# Substitutions in a nanobody against an S4 domain protein

The target was the RNA-binding S4 domain-containing protein from Roseobacteraceae.

Target sequence: MTDSSGIPSMRIDKWLWHARFFKTRGRASEIAGSGGLRVNGARISKPAHLVRVGDVLTFQQERQTRIVEITRMTERRGPAPEAQSAYIDCSPEPVHDPGAPQSLPGRPDKKQRRQARQSGLGRLE

Starting nanobody, numbered sequentially along the chain: QVQLQESGGGLVQAGGSLRLSCAASGSTIENRWAGWYRQAPGKQREFVAISKNTRINYAGSVKGRFTISRDNAKNTVYLQMNSLEPEDTAVYYCNVLMDYRHYWGQGTQVTVSA

Folding the sequences together gives this model.
Amino acid sequence: MTDSSGIPSMRIDKWLWHARFFKTRGRASEIAGSGGLRVNGARISKPAHLVRVGDVLTFQQERQTRIVEITRMTERRGPAPEAQSAYIDCSPEPVHDPGAPQSLPGRPDKKQRRQARQSGLGRLE
Amino acid sequence: QVQLQESGGGLVQAGGSLRLSCAASGSTIENRWAGWYRQAPGKQREFVAISKNTRINYAGSVKGRFTISRDNAKNTVYLQMNSLEPEDTAVYYCNVLMDYRHYWGQGTQVTVSA
């Protein structure tokens, strides 16, 4: 709870959950406490770490690196469009990895430009 | 550390156009998010536009009027601002996302008169 300049802030685990990066607040807390989350380049270890508009978050989601800039504090976990309005997605593009496992089921109908197909490759993502 | 130098600001009448430039030195902007934010007097700094390779994001208030582009060979990012309105009056800051942090220029004033 900040106030020295009146800039709004909230716990990072709550924001991550509201913005729909994780399905439950408990999972968001696990990630924020795991040491795998960075805020403005600095690793954090507490799920209660406060974030504010302009902060850049780096973390793993389903084996994908996410880099996002917070543009709005959230009041609730709302529908996906509302959640998406709370940040700018600065994540890296998926890389064409020639060593990527051929875990596609034998014969893909379409080349792998689909995020949904990539994230649906079982536990690889 | 990257250093950023903006240019191209000035006074323009409503409906007019300006093109801002931001020359980066000390590090390349290739493969990095770079873009523009603005701050009007008495308001918080707000996002305008940011790009990396083929990915571009615009603030809703400028979409369709402003165009971000870049020239990696000159290590420079541009903002073409068309159909300017008085509400676009602000200091415009160049920005690069590097080491997961924003780096800022000193800003260039854009003033749009009625």

All structures and outcomes were computed, with each effect judged from a predicted interface and nothing measured in the lab.

## 1. K52R+Y100M+R101F

In the binder's CDR3, Y100 rested on target T58 and I67, and R101 on target N40, while K52 in CDR2 had no stable contact. The mutant was predicted to be deleterious, so the starting sequence remained the working design. No reliable binding orientation emerged, leaving the cause unclear.

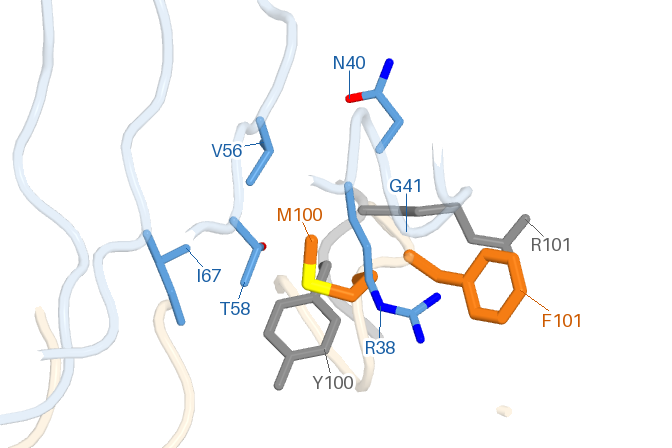
Y100M and R101F overlaid on the earlier pose near target N40, T58 and I67, with old side chains gray, new ones orange and target residues blue. These views use one predicted model apiece and draw its polar contacts as dashes; the description keeps to bonds found in a majority of the models.

## 2. W33D+Y100W+H102N

Binder W33 in CDR1 lay against target C90 and hydrogen-bonded to its backbone. Y100 touched target T58 and I67, while H102 met target V56 and hydrogen-bonded to E69. These substitutions were computed to be highly unfavorable and were dropped. The complex became uncertain, possibly because a small, charged aspartate could not replace tryptophan's broad ring.

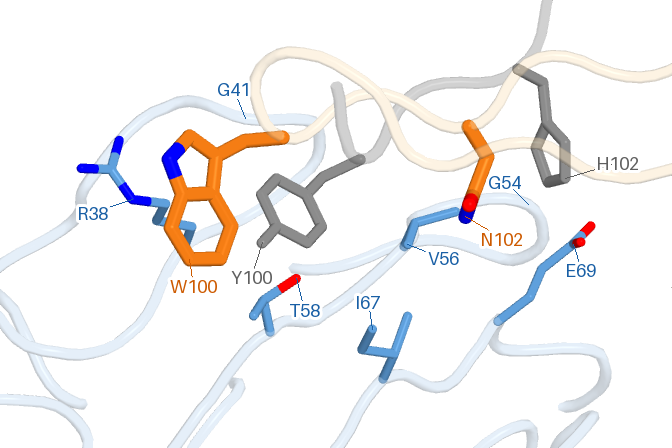
Y100W and H102N beside target V56, T58, I67 and E69.

## 3. N57K

Binder N57 in CDR2 sat against target I88. The mutant was expected to be a much stronger binder and became the working design. In a shifted pose, lysine kept that contact and hydrogen-bonded to the backbone of target Y87. Its length probably let the hydrocarbon stem lie along the isoleucine while the amine reached a carbonyl.

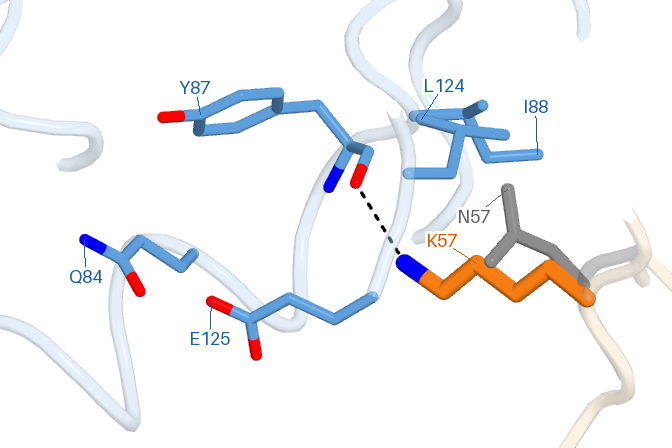
N57K near target Y87 and I88, with the old binder overlaid on the new pose.

## 4. N53T+I56L+Y100R

Binder N53 and I56 in CDR2 lacked stable contacts. Y100 now touched target I67 and shared a main-chain hydrogen bond with target G41. The combination was predicted to be severely damaging and was discarded. Both CDR2 positions stayed disengaged. R100 kept the main-chain bond and met target T58, but lay near target R38, suggesting repulsion between positive charges.

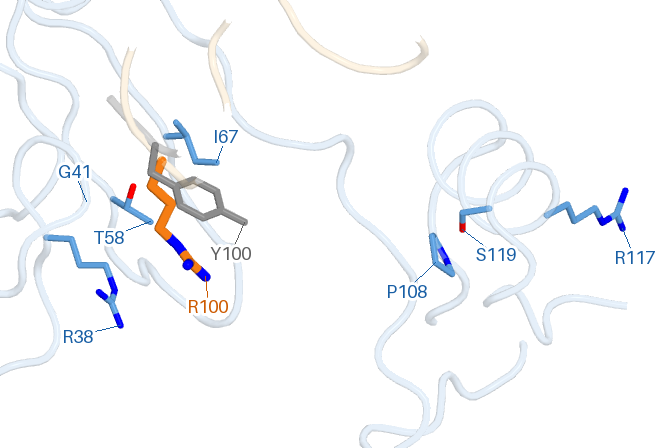
Y100R among target R38, G41, T58 and I67.

## 5. L97M+Y100H+H102Y

In CDR3, binder L97 touched target V56 and C90, Y100 engaged target G41 and I67, and H102 met target V56 and E69. Predicted to be beneficial, this mutant became the working design.

The pose moved, and M97 added target I67 to its contacts. H100 kept the bond to target G41, nestled against R38 and T58, and hydrogen-bonded to the latter. Y102 preserved histidine's contacts, including the bond to target E69. Fuller coverage of the target's strands may explain the gain, though no substitution was isolated.

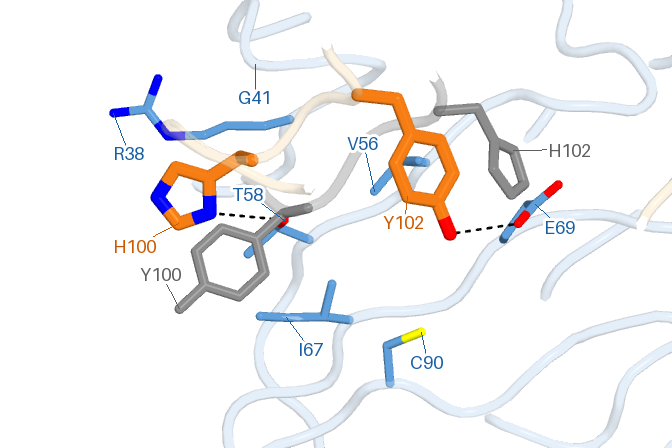
Y100H and H102Y with target R38, G41, V56, T58 and E69.

## 6. K57Q

Binder K57 lay along target I88, now hydrogen-bonding to the backbone of target D89. Glutamine was expected to hurt greatly, and lysine stayed. The mutant could not be placed reliably, perhaps because a shorter, neutral side chain held that backbone poorly.

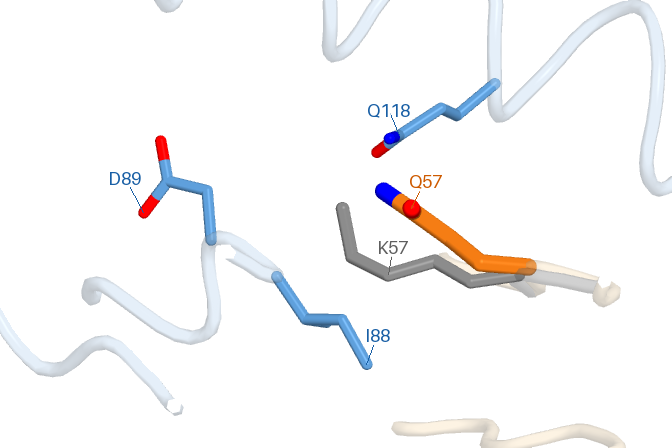
K57Q overlaid on the earlier pose beside target I88 and D89.

## 7. H100F

Binder H100 contacted target R38 and hydrogen-bonded to target T58 and G41. The substitution was computed to be strongly unfavorable and was not kept. F100 retained the main-chain bond but traded target R38 and T58 for I67, while the pose shifted and binder Q44 reached target P8. The larger, nonpolar ring probably fitted poorly beside the threonine.

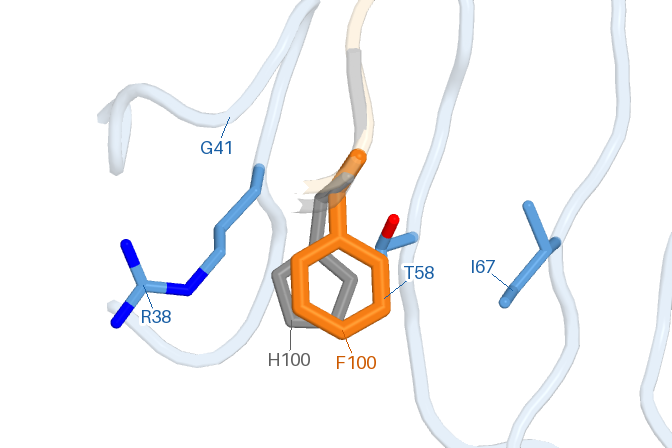
H100F near target R38, G41, T58 and I67.

## 8. W33Q+D99L+R101K

Binder W33 held target C90, D99 in CDR3 grazed target G41, and R101 leaned on target N40. A far weaker binder was expected, so the working design stood. No dependable pose was found. Losing the tryptophan ring was a plausible cause, inseparable here from the other changes.

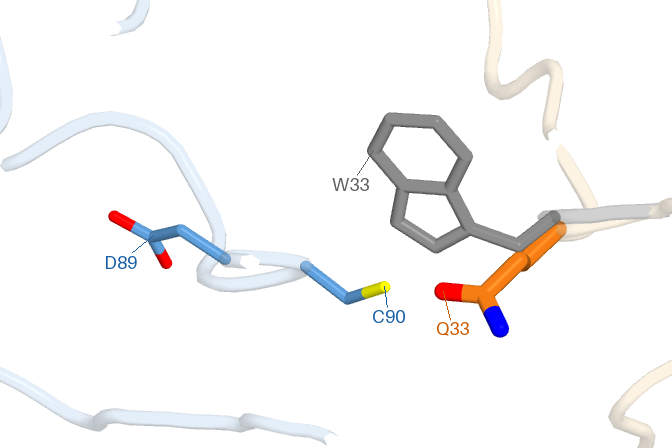
W33Q overlaid on the earlier pose by target D89 and C90.

## 9. K57N+M97L+H100L

Binder K57 engaged target I88 and D89, M97 covered target V56, I67 and C90, and H100 met target R38, G41 and T58. The mutant was predicted to be highly deleterious and was set aside.

N57 lost the backbone bond and only brushed target I88, and L97 lost target I67. L100 still touched target T58 and bonded to G41, and binder Q44 gained target P8. Given mutant 3, removing the lysine seemed the likeliest cause.

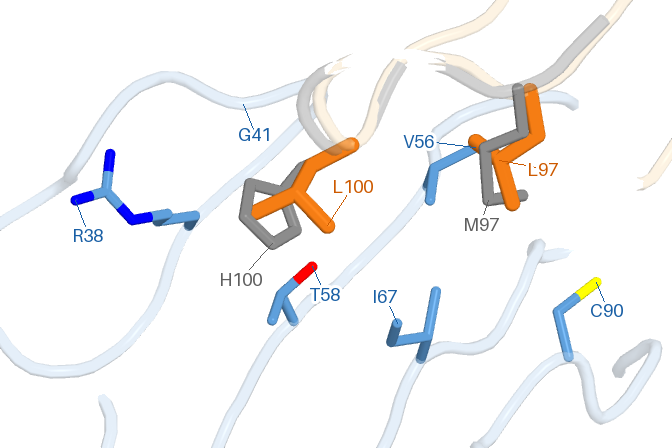
H100L and M97L with target G41, V56, T58, I67 and C90.

## 10. W33K

Binder W33 covered target C90 and bonded to its backbone. This substitution was predicted to be very damaging, and tryptophan was retained. No trustworthy pose remained, suggesting that a flexible, charged chain could not stand in for the flat ring.

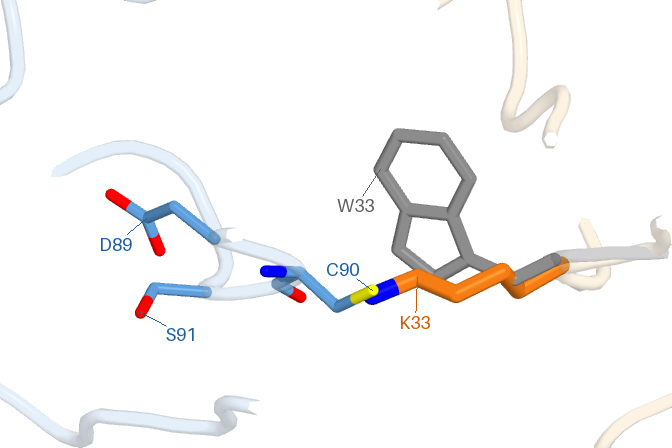
W33K overlaid on the earlier pose near target D89, C90 and S91.

## 11. K57N+Y58F+R101M

Binder K57 contacted target I88 and D89, its neighbor Y58 had no lasting partner, and R101 touched target N40. The changes were expected to hurt badly and were dropped. The binding orientation was unresolved, but the result matched earlier losses of the lysine.

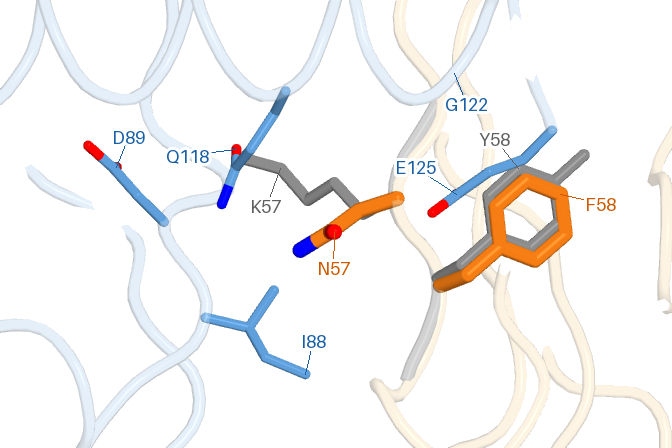
K57N and Y58F overlaid on the earlier pose near target I88 and D89.

## 12. W33L+K57H+H100R

Binder W33 engaged target C90, K57 met target I88 and D89, and H100 met target R38, G41 and T58. Computed to be very unfavorable, the mutant was discarded. It had no reliable pose, plausibly because it disturbed three positions that had each been sensitive alone.

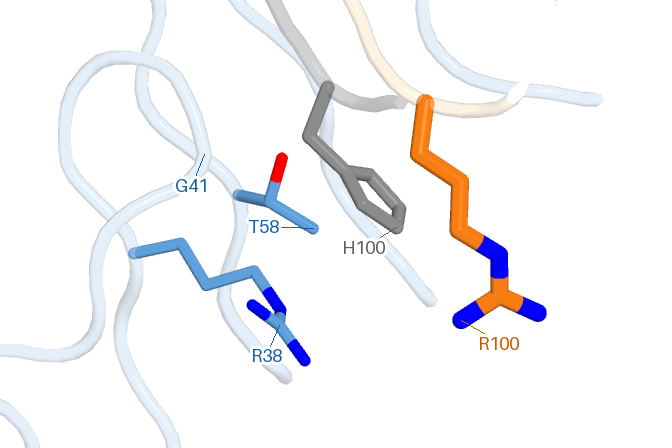
H100R overlaid on the earlier pose beside target R38, G41 and T58.

## 13. E30I+H100L+Y102L

Binder E30 in CDR1 had no stable contact. H100 touched target R38 and bonded to G41 and T58, while Y102 touched target V56 and bonded to E69. The mutant was predicted to be advantageous and became the working design.

I30 remained disengaged. L100 kept the bond to target G41 and lay across T58 and I67, and L102 covered target G54, V56 and E69. As the pose shifted, binder framework residues Y37, Q44 and F47 gained target V53, P8 and T71, respectively. Binder W33 lost its hydrogen bond, and M97 lost target I67. Broader nonpolar contact may have outweighed the lost side-chain hydrogen bonds, but no single substitution could be credited.

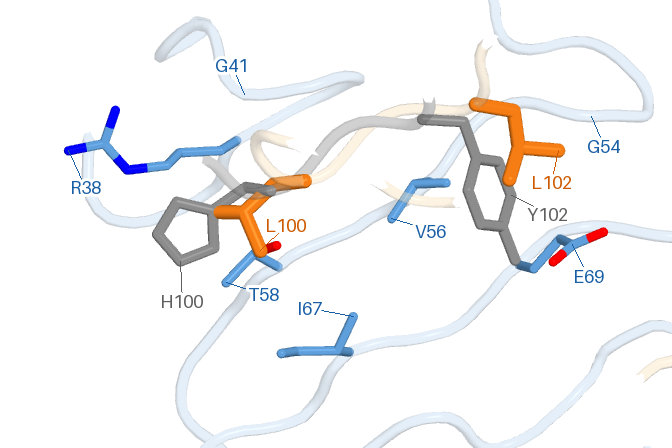
H100L and Y102L against target G41, G54, V56, T58, I67 and E69.

## 14. M97R+L100Y+L102Y

Binder M97 touched target V56 and C90, L100 met target G41, T58 and I67, and L102 covered target G54, V56 and E69. The mutant was expected to be a much weaker binder and was rejected. Its placement was uncertain. Both tyrosines had appeared in earlier working designs, so suspicion fell on arginine's charge at a nonpolar patch.

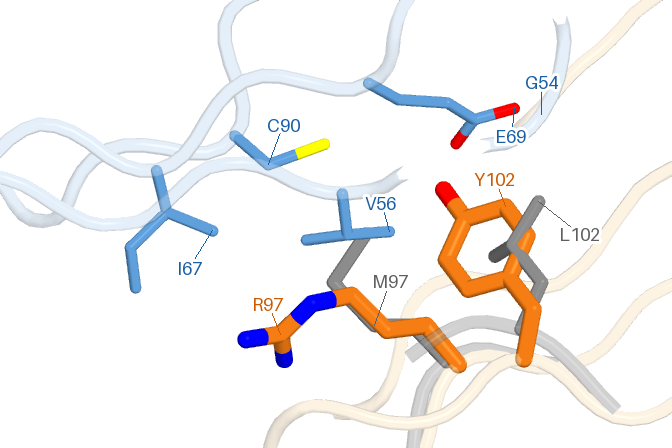
L102Y and M97R overlaid on the earlier pose near target V56, E69 and C90.

## 15. R55S+L100K+L102D

Binder R55 in CDR2 hydrogen-bonded to the backbone of target D89, while L100 and L102 covered the target strands around V56, T58, I67 and E69. The set was predicted to be strongly deleterious and was not adopted. No credible pose emerged, though lysine near target R38 and aspartate near target E69 could each have been repelled.

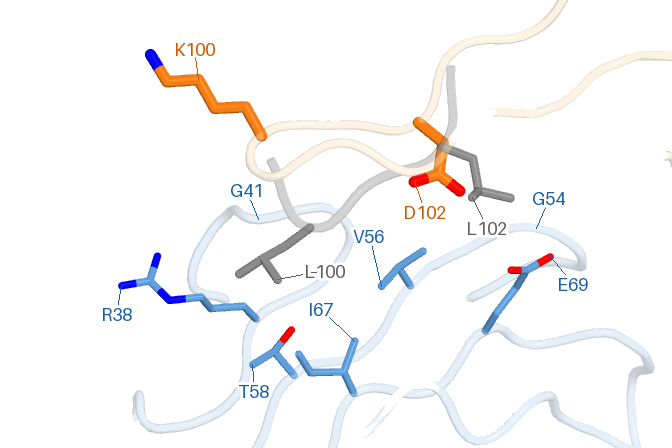
L100K and L102D overlaid on the earlier pose by target R38, V56, T58 and E69.

## 16. W33K+L100N+L102S

Binder W33 rested on target C90, L100 on target T58 and I67, and L102 on target G54, V56 and E69. The substitutions were computed to be sharply unfavorable, leaving the working design unchanged. The complex was poorly defined. W33K had already been damaging alone, and replacing the leucines with polar residues probably removed more nonpolar contact.

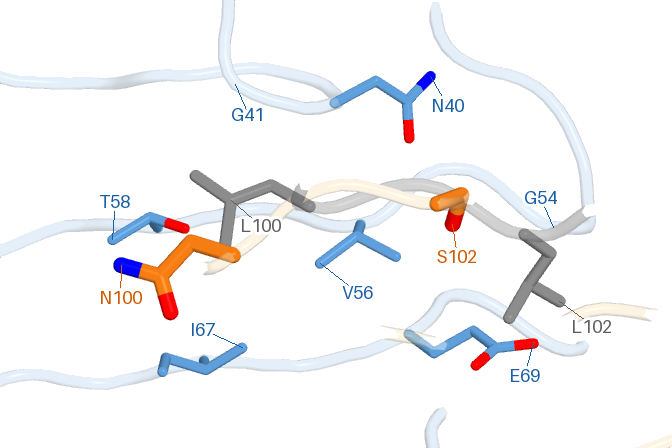
L100N and L102S near target G54, V56, T58, I67 and E69.

## 17. M97L

Binder M97 lay against target V56 and C90. The substitution was predicted to be about neutral, and methionine stayed. Leucine made the same contacts, and binder L100 gained contact with target G41 beyond its hydrogen bond. Either medium-sized nonpolar side chain apparently suited this patch.

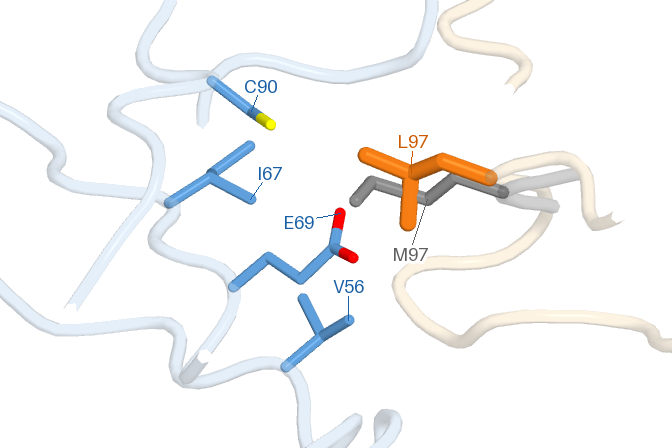
M97L with target V56, I67, E69 and C90.

## The best design and what the predictions favored

Mutant 13 was the best overall, carrying E30I+N57K+L97M+Y100L+H102L relative to the start. It had a confidently modelled interface and was expected to be a much stronger binder than the starting nanobody.

Final sequence: QVQLQESGGGLVQAGGSLRLSCAASGSTIINRWAGWYRQAPGKQREFVAISKNTRIKYAGSVKGRFTISRDNAKNTVYLQMNSLEPEDTAVYYCNVMMDLRLYWGQGTQVTVSA

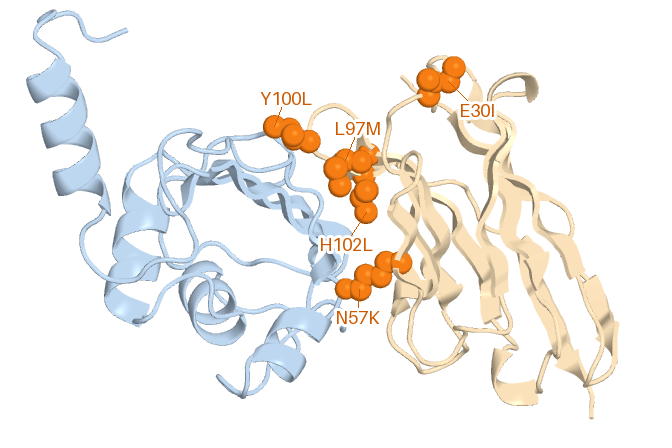
The final complex, with the target pale blue, the binder pale orange and side chains that differ from the start as orange spheres.

The predictions most clearly favored two binder anchors: tryptophan at 33 against target C90, and lysine at 57 lying along target I88 and reaching the neighboring backbone. In CDR3, they favored methionine or leucine at 97 over target V56 and C90. Position 100 did best with a main-chain bond to target G41 and a moderate-sized side chain against target T58, either histidine or, alongside I30 and L102, leucine. Leucine at 102 could serve without hydrogen-bonding to target E69, a bond that binder Y37 still made. Supporting contacts came from binder F47 and I50 on target I88, R55 on target D89, and R101 on target N40.

The predictions disfavored replacing either anchor or putting phenylalanine at 100. Less certainly, since the evidence came from combined substitutions, they also argued against positive charge at 97 or 100 and small polar or acidic residues at 102.